Researcher: The target is a DUF1828 domain-containing protein from Gardnerella, with this sequence: MSASNVAFNIPALLDDYTSWLRESSTVERIGEWNKITLPLPDCSGDDLVFYVRIDRGNSVAFTDDGYIFATLEHKGISIAEKRLERVRCLVRSYGVNITNNGEVTLDTEDSYANALNRYVQALLSFNSMNLDVI

The starting design is a 75-residue minibinder: NREEEQRLRRRDHRRIADQLAAALSNVREELLESNPEAAGAFEDASRAFVEENYPDPELRKRILRQLDRAFGRRQ

Predicted structure:
């Protein structure tokens, strides 16, 4: 595998992307939780950050520690009533919840890769939402 | 600009809270192995230290929340 350019072929592209994604991501242990940073933009353009815990019985818990809500608050965007209903509806399609204190959470017994994929989709969807139009 | 400064401040607050919670949790984990009865006192002392030494209410609140998360408390 050493002598030639990786040919431009679709399987190699997917391998390159997944290798890049893992290399560009970090995991940092914080007690029972692990902070994950992915090379995907949040609403501010910073890398996406969230926290994961593996519970007894191999269930998995995710949270963003309310970071999106805190960011919106600093921009003067209040998440209440209609806006909260909209974002809850959006993330529920991924099986993801929003707590009353503004945490975006997922607790599941699904496979870790499937759960991670759904949770990241929910965060990116929420981060891209244009809430100031409401 | 001011919006960039606010973004950087929020990012710094998250970094500081996570780093402090990780460091204090590592000490607590060592205590749980060597002297488990001291671990609860260490948790209380850690919270008291944060209350006394972090006067900015938003940073202080984020640190305390991350300590609770790191020490295994659930919300």
């Amino acid at each position: 595998m050493s002598a030639s350019n990786v040919a431009f072929n679709i399987p190699a592209l997917l391998d390159d992307y997944t290798s890049w994604l893992r290399e560009s991501s970090t995991v940092e242990r914080i007690g029972e939780w692990n902070k994950i940073t992915l090379p995907l933009p949040d609403c501010s353009g910073d890398d996406l950050v969230f926290y994961v815990r593996i519970d007894r019985g191999n269930s998995v818990a995710f949270t963003d520690d309310g970071y999106i809500f805190a960011t919106l608050e600093h921009k003067g965007i209040s998440i209440a009533e209609k806006r909260l209903e909209r974002v809850r509806c959006l993330v529920r399609s991924y099986g993801v919840n929003i707590t009353n204190n503004g945490e975006v959470t997922l607790d599941t017994e699904d496979s870790y890769a499937n759960a991670l994929n759904r949770y990241v989709q929910a965060l990116l969807s929420f981060n891209s939402m244009n809430l100031d139009v409401i | 600009n001011r919006e960039e400064e606010q973004r950087l401040r929020r990012r710094d607050h998250r970094r500081i809270a996570d780093q402090l919670a990780a460091a204090l949790s590592n000490v607590r984990e060592e205590l749980l192995e060597s002297n488990p009865e001291a671990a609860g006192a260490f948790e209380d002392a850690s919270r008291a230290f944060v209350e006394e030494n972090y006067p900015d209410p938003e940073l202080r609140k984020r640190i305390l929340r991350q300590l609770d998360r790191a020490f295994g408390r659930r919300q």

Where does it sit on the target?

Modeller: The binder's first and third helices cover a site that includes the target's strand residues Ile30, Trp33, Lys35 and Tyr51, loops bearing Asp46 and Asp65, and a helical surface with Tyr67, Ala70, Thr71 and His74. All structures and outcomes here are computed predictions, judged at the interface, rather than measurements.

Researcher: Each mutant is built on the running best, initially the starting design. Binder Arg11, in the first helix, forms a salt bridge with target Asp46. What does R11K do?

Modeller: Predicted affinity is higher, and this becomes the running best. Lys11 keeps the salt bridge and also rests against Asp46, while binder Arg10 gains contact with target Tyr67 and hydrogen bonds to Thr71 and His74. The shorter cation may let this stretch of helix settle better.

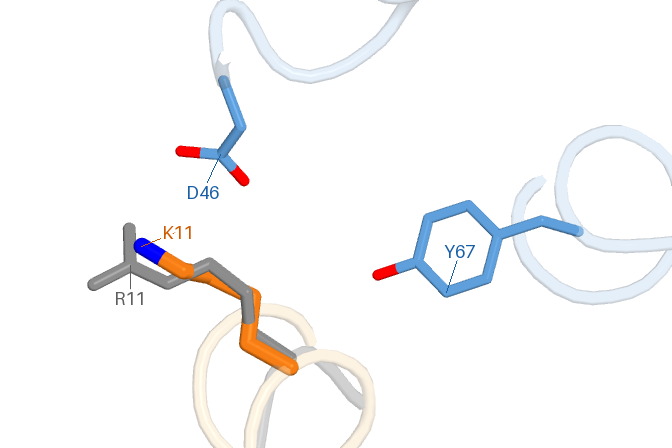
R11K is shown near target Asp46 and Tyr67, with the old side chain gray, the new one orange and target residues blue. Dashes in these pictures mark polar contacts in a single prediction; the text follows the consensus of the predictions, so the two can differ.

Researcher: What about R69H/R74K? Binder Arg69, in the third helix, contacts target Trp33 and Thr63 and pairs with Asp65 and Glu103. Binder Arg74, in a loop, also pairs with Glu103.

Modeller: This mutant ranks worse. His69 stays against Trp33 and hydrogen-bonds to Glu103, but both positions lose their salt bridges, and Lys74 lies near the positive target Arg53. Poorer charge pairing is a likely cause, though the two mutations cannot be separated.

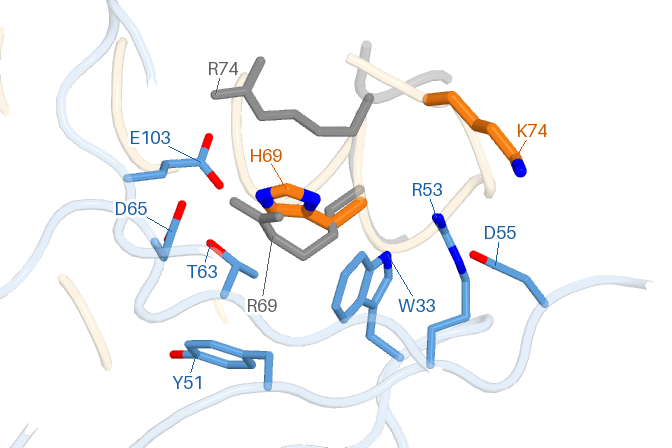
R69H/R74K is shown with target residues including Trp33, Arg53, Asp65 and Glu103.

Researcher: Binder Arg7, in the first helix, lies against target Ser44 and Asp46, forming a salt bridge with the latter. How does R7V fare?

Modeller: It is predicted to bind more weakly. Val7 only grazes those residues, and binder Arg10 loses a hydrogen bond to Ser44. Valine probably lacks the reach and charge that suit this acidic loop.

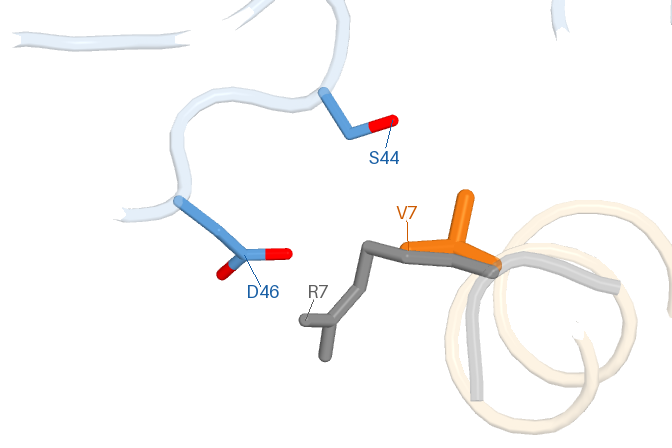
R7V is shown beside target Ser44 and Asp46.

Researcher: Consider R10I/Q66Y. Binder Arg10 hydrogen-bonds to target Ser44, Thr71 and His74 and touches Tyr67, while Gln66, in the binder's third helix, meets target Tyr51.

Modeller: Predicted affinity is far lower. The binder cannot be placed reliably on the target, so there are no new contacts to explain the drop or show which mutation is responsible.

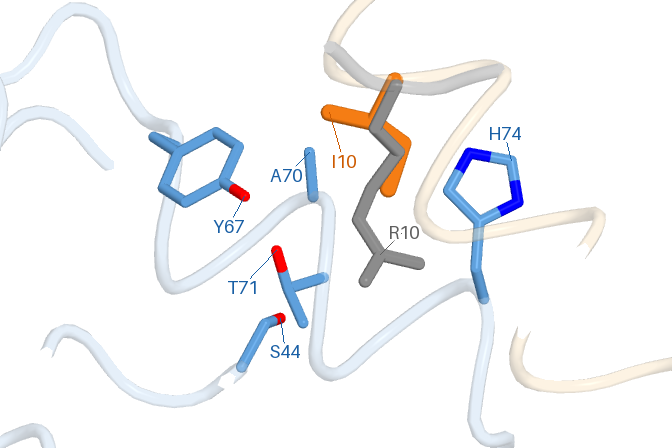
R10I is shown with target Ser44, Tyr67, Ala70, Thr71 and His74.

Researcher: And E58Y/R69F? Glu58, in the binder's third helix, hydrogen-bonds to target His74, and binder Arg69 reaches target Trp33, Thr63, Asp65 and Glu103.

Modeller: That pair ranks far worse, with no trustworthy bound arrangement. Phenylalanine cannot form arginine's salt bridges, and tyrosine may fit poorly where glutamate sits, but either mutation could dominate.

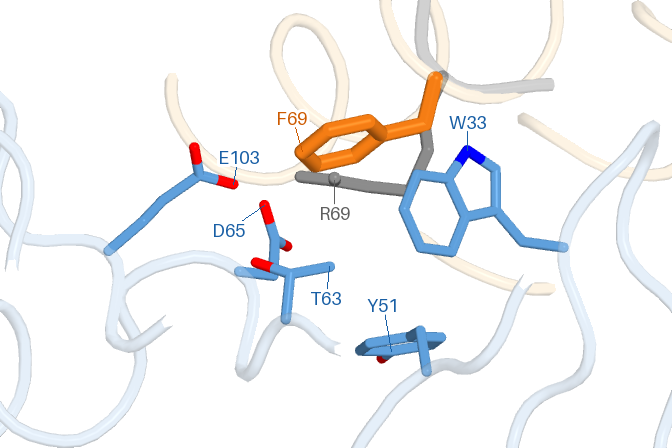
R69F is shown with target Trp33, Tyr51, Thr63, Asp65 and Glu103.

Researcher: E58D keeps the charge of the binder residue that touches and hydrogen-bonds to target His74. What happens?

Modeller: Predicted affinity decreases. Asp58 makes no lasting contact with the target. Aspartate is one methylene shorter than glutamate, which suggests that the carboxylate needs the extra length to reach the histidine.

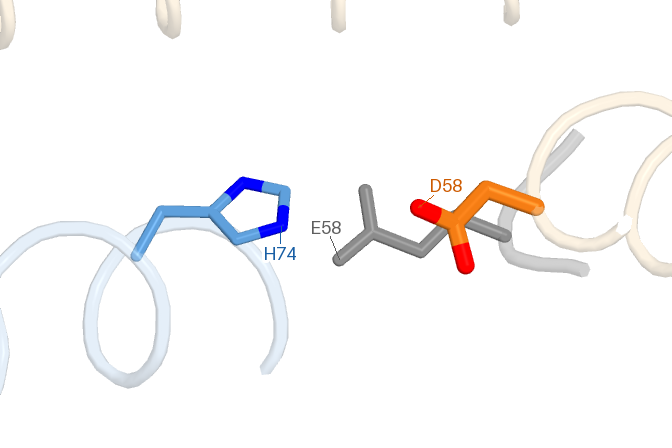
E58D is shown near target His74.

Researcher: How about R10L/S34E? Binder Arg10 lies along target Tyr67, Thr71 and His74, with hydrogen bonds to the latter two and Ser44. Binder Ser34, at the end of the first helix, has no stable target contact.

Modeller: This mutant is predicted to bind more tightly, so both mutations join R11K in the running best. Leu10 gives up the hydrogen bonds but nestles against target Tyr67, Ala70, Thr71 and His74. Glu34 stays off the interface, and binder Arg65 and Arg69 shed some contacts. A nonpolar side chain plausibly suits this patch of rings and methyl groups, although leucine's effect is not isolated.

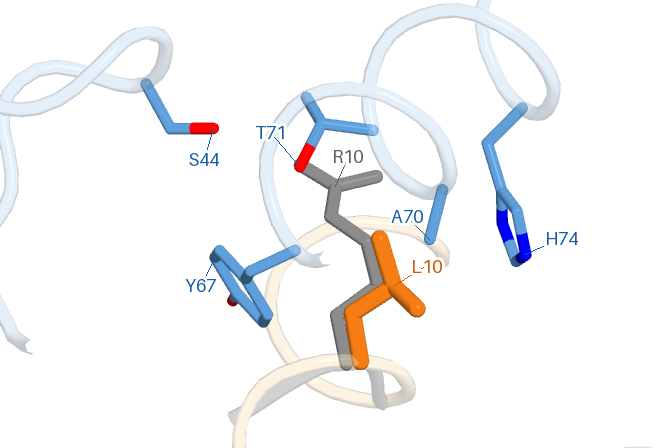
R10L is shown with target Ser44, Tyr67, Ala70, Thr71 and His74.

Researcher: In N35D/F71N, binder Asn35 is a loop residue with no lasting target contact, and Phe71, in the third helix, just brushes target Glu32. What is the result?

Modeller: Predicted affinity increases, and both mutations are carried into the running best. Asp35 still has no stable partner, and Asn71 likewise only brushes Glu32. The contacts do not explain the gain.

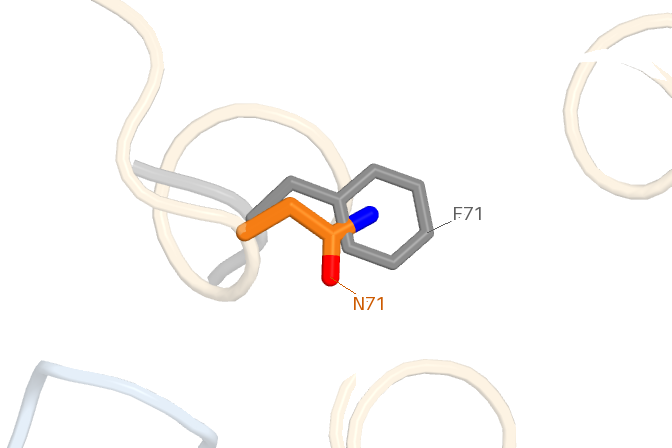
F71N is shown with no target residue close enough to draw.

Researcher: What of Q19R/R62Q? Gln19, in the binder's first helix, has no regular target partner. Arg62, in its third, forms a salt bridge with target Asp65 and hydrogen-bonds to that residue's backbone.

Modeller: It ranks worse than the running best. Arg19 finds no partner either, while Gln62 hydrogen-bonds to Asp65 without a salt bridge. Binder Arg65, Gln66 and Arg69 also lose contacts. Removing the charge at position 62 may loosen this helix, though an effect of Q19R remains possible.

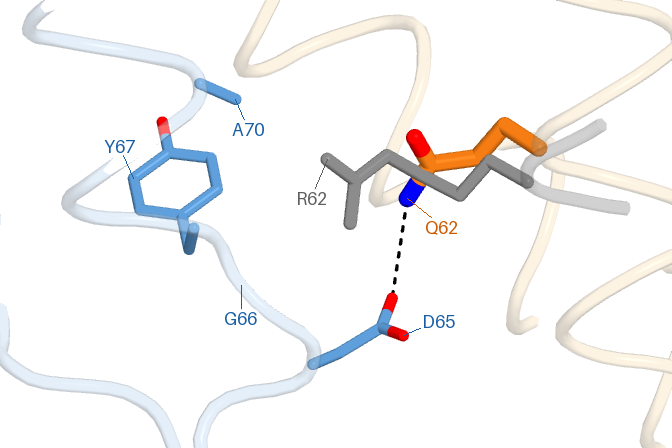
R62Q is shown with target Asp65, Gly66, Tyr67 and Ala70.

Researcher: Take L10R/R65A. Binder Leu10 covers target Tyr67, Ala70, Thr71 and His74, and binder Arg65, in the third helix, engages both the charge and the backbone of target Asp65.

Modeller: It is predicted to bind far more weakly. Arg10 retains only Thr71 and His74 from that patch, Ala65 has no stable contact, and binder Glu58 loses its hydrogen bond to His74. Weakening both helices at once probably accounts for the large drop.

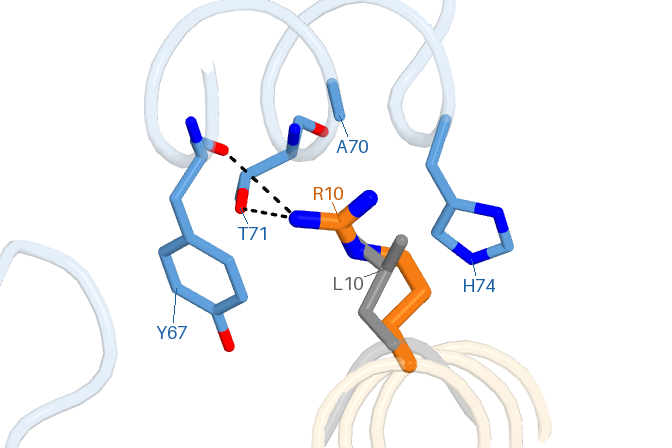
L10R is shown against target Tyr67, Ala70, Thr71 and His74.

Researcher: R62F changes only binder Arg62, with its salt bridge and hydrogen bond to target Asp65. How does it compare?

Modeller: Predicted affinity is lower. Phe62 makes only glancing contact with target Asp65 and Ala70, although binder Arg65 now rests against Asp65. Together with the glutamine mutant, this suggests that position 62 benefits from a positive charge, which neither an amide nor a ring supplies.

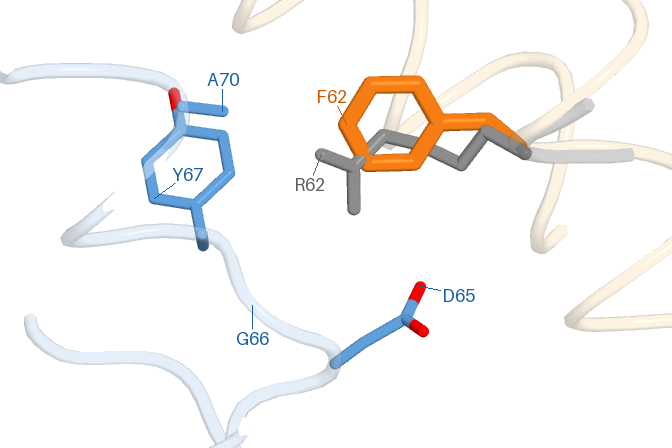
R62F is shown with target Asp65, Gly66, Tyr67 and Ala70.

Researcher: L10R/K11R restores two starting residues. Binder Leu10 sits on the target's helical patch, and binder Lys11 pairs with target Asp46. Where does it rank?

Modeller: It ranks far worse. Arg10 loses Tyr67 and Ala70, and Arg11 merely skims target Asp46 and Tyr67, without a salt bridge. Binder Arg62 and Arg65 also lose hydrogen bonds to the backbone of target Asp65. Since binder Glu34, Asp35 and Asn71 remain, the result supports Leu10 and Lys11 as a pair.

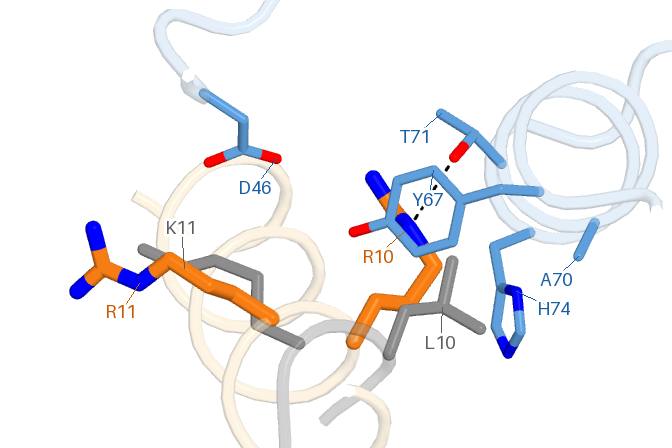
L10R/K11R is shown with target Asp46, Tyr67, Ala70, Thr71 and His74.

Researcher: And L10Y/K11R, replacing that same leucine on the helical patch and the lysine beside target Asp46?

Modeller: Predicted affinity decreases sharply. Tyr10 contacts target Tyr67, Ala70 and His74 but misses Thr71, and Arg11 keeps the salt bridge without lysine's close fit. Binder Glu58 loses its hydrogen bond to His74. The ring may be too bulky here, but this mutant also undoes the favorable R11K, so tyrosine cannot take all the blame.

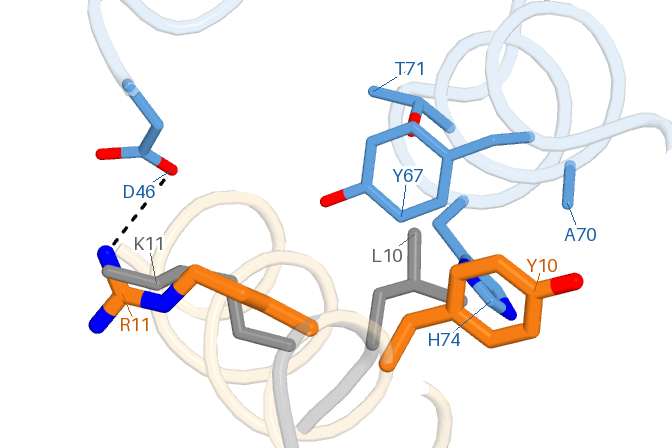
L10Y/K11R is shown with target Asp46, Tyr67, Ala70, Thr71 and His74.

Researcher: Binder Asp18, in the first helix, touches target Ile30, forms a salt bridge with Lys35 and hydrogen-bonds to Tyr51. What does D18Q do?

Modeller: This mutant is predicted to bind much more weakly, and its position on the target becomes uncertain. Glutamine is longer and neutral, so it presumably cannot reproduce the way a compact carboxylate serves both the lysine and the tyrosine.

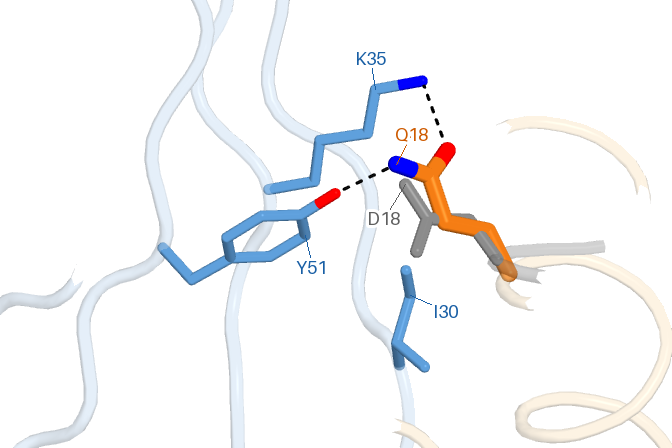
D18Q is shown with target Ile30, Lys35 and Tyr51.

Researcher: R14I/N26I also alters the first helix. Binder Arg14 lies across target Val49 and Tyr67, near the like charge of Lys35, and binder Asn26 grazes target Arg29. How does it do?

Modeller: It ranks worse. Ile14 keeps Tyr67 but loses Val49, and Ile26 has no lasting contact. Binder Lys11 gains interactions with target Asp42 and Tyr67, apparently without making up the difference. Isoleucine may be too short to span the surface that arginine covers.

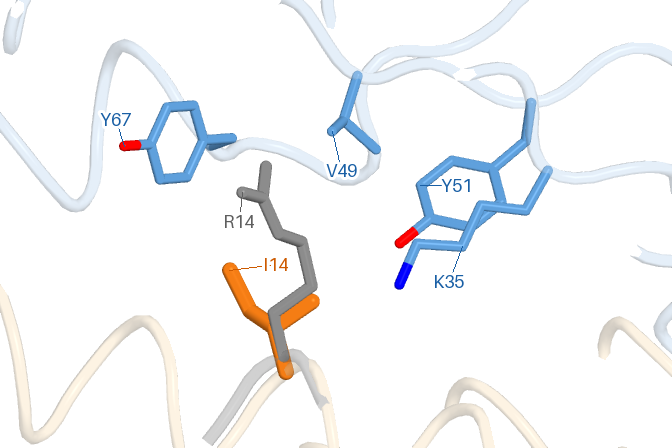
R14I is shown with target Lys35, Val49, Tyr51 and Tyr67.

Researcher: What about R14M alone, replacing the arginine over target Val49 and Tyr67 with a flexible, neutral chain?

Modeller: Predicted affinity is lower. Met14 touches Tyr67 but not Val49, and binder Lys11 gains the same interactions as with isoleucine. Binder Leu10 and Asp18 lose close packing with target His74 and Lys35, respectively. Both mutants suggest that arginine's reach outweighs any repulsion from Lys35.

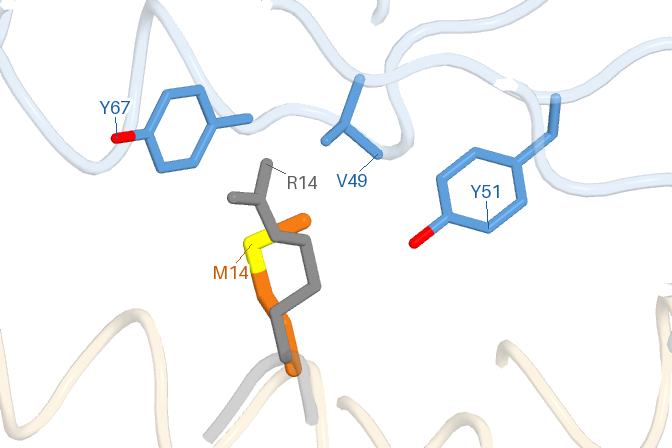
R14M is shown with target Val49, Tyr51 and Tyr67.

Researcher: Which design is best overall?

Modeller: The one carrying R10L/K11 from the earlier gains, together with S34E/N35D/F71N. It ranks far better than the start and has a confidently predicted interface. Its sequence is: NREEEQRLRLKDHRRIADQLAAALSNVREELLEEDPEAAGAFEDASRAFVEENYPDPELRKRILRQLDRANGRRQ

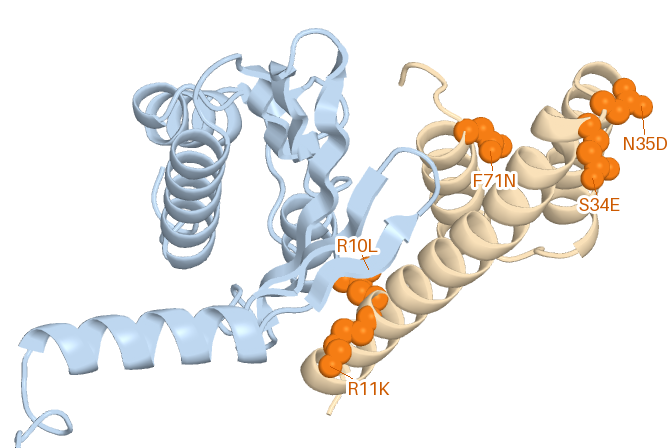
The final complex shows the target in pale blue and the binder in pale orange, with side chains that differ from the start as orange spheres.

Researcher: So what does this target want from a binder?

Modeller: On the binder's first helix, the predictions favor Leu10 against the target's helical patch, Arg7 and Lys11 beside target Asp46, a long Arg14 across target Val49 and Tyr67, and a short, acidic Asp18 meeting target Lys35 and Tyr51. On the third, they favor Glu58 reaching target His74, and arginines at 62, 65 and 69 around target Asp65, with Arg69 also meeting Trp33 and Glu103. The evidence for binder positions 10, 65 and 69 comes only from paired mutations. The predictions disfavor neutralizing the salt-bridge partners, shortening side chains that must reach across the interface, and exchanging the leucine and lysine pair for bulkier residues.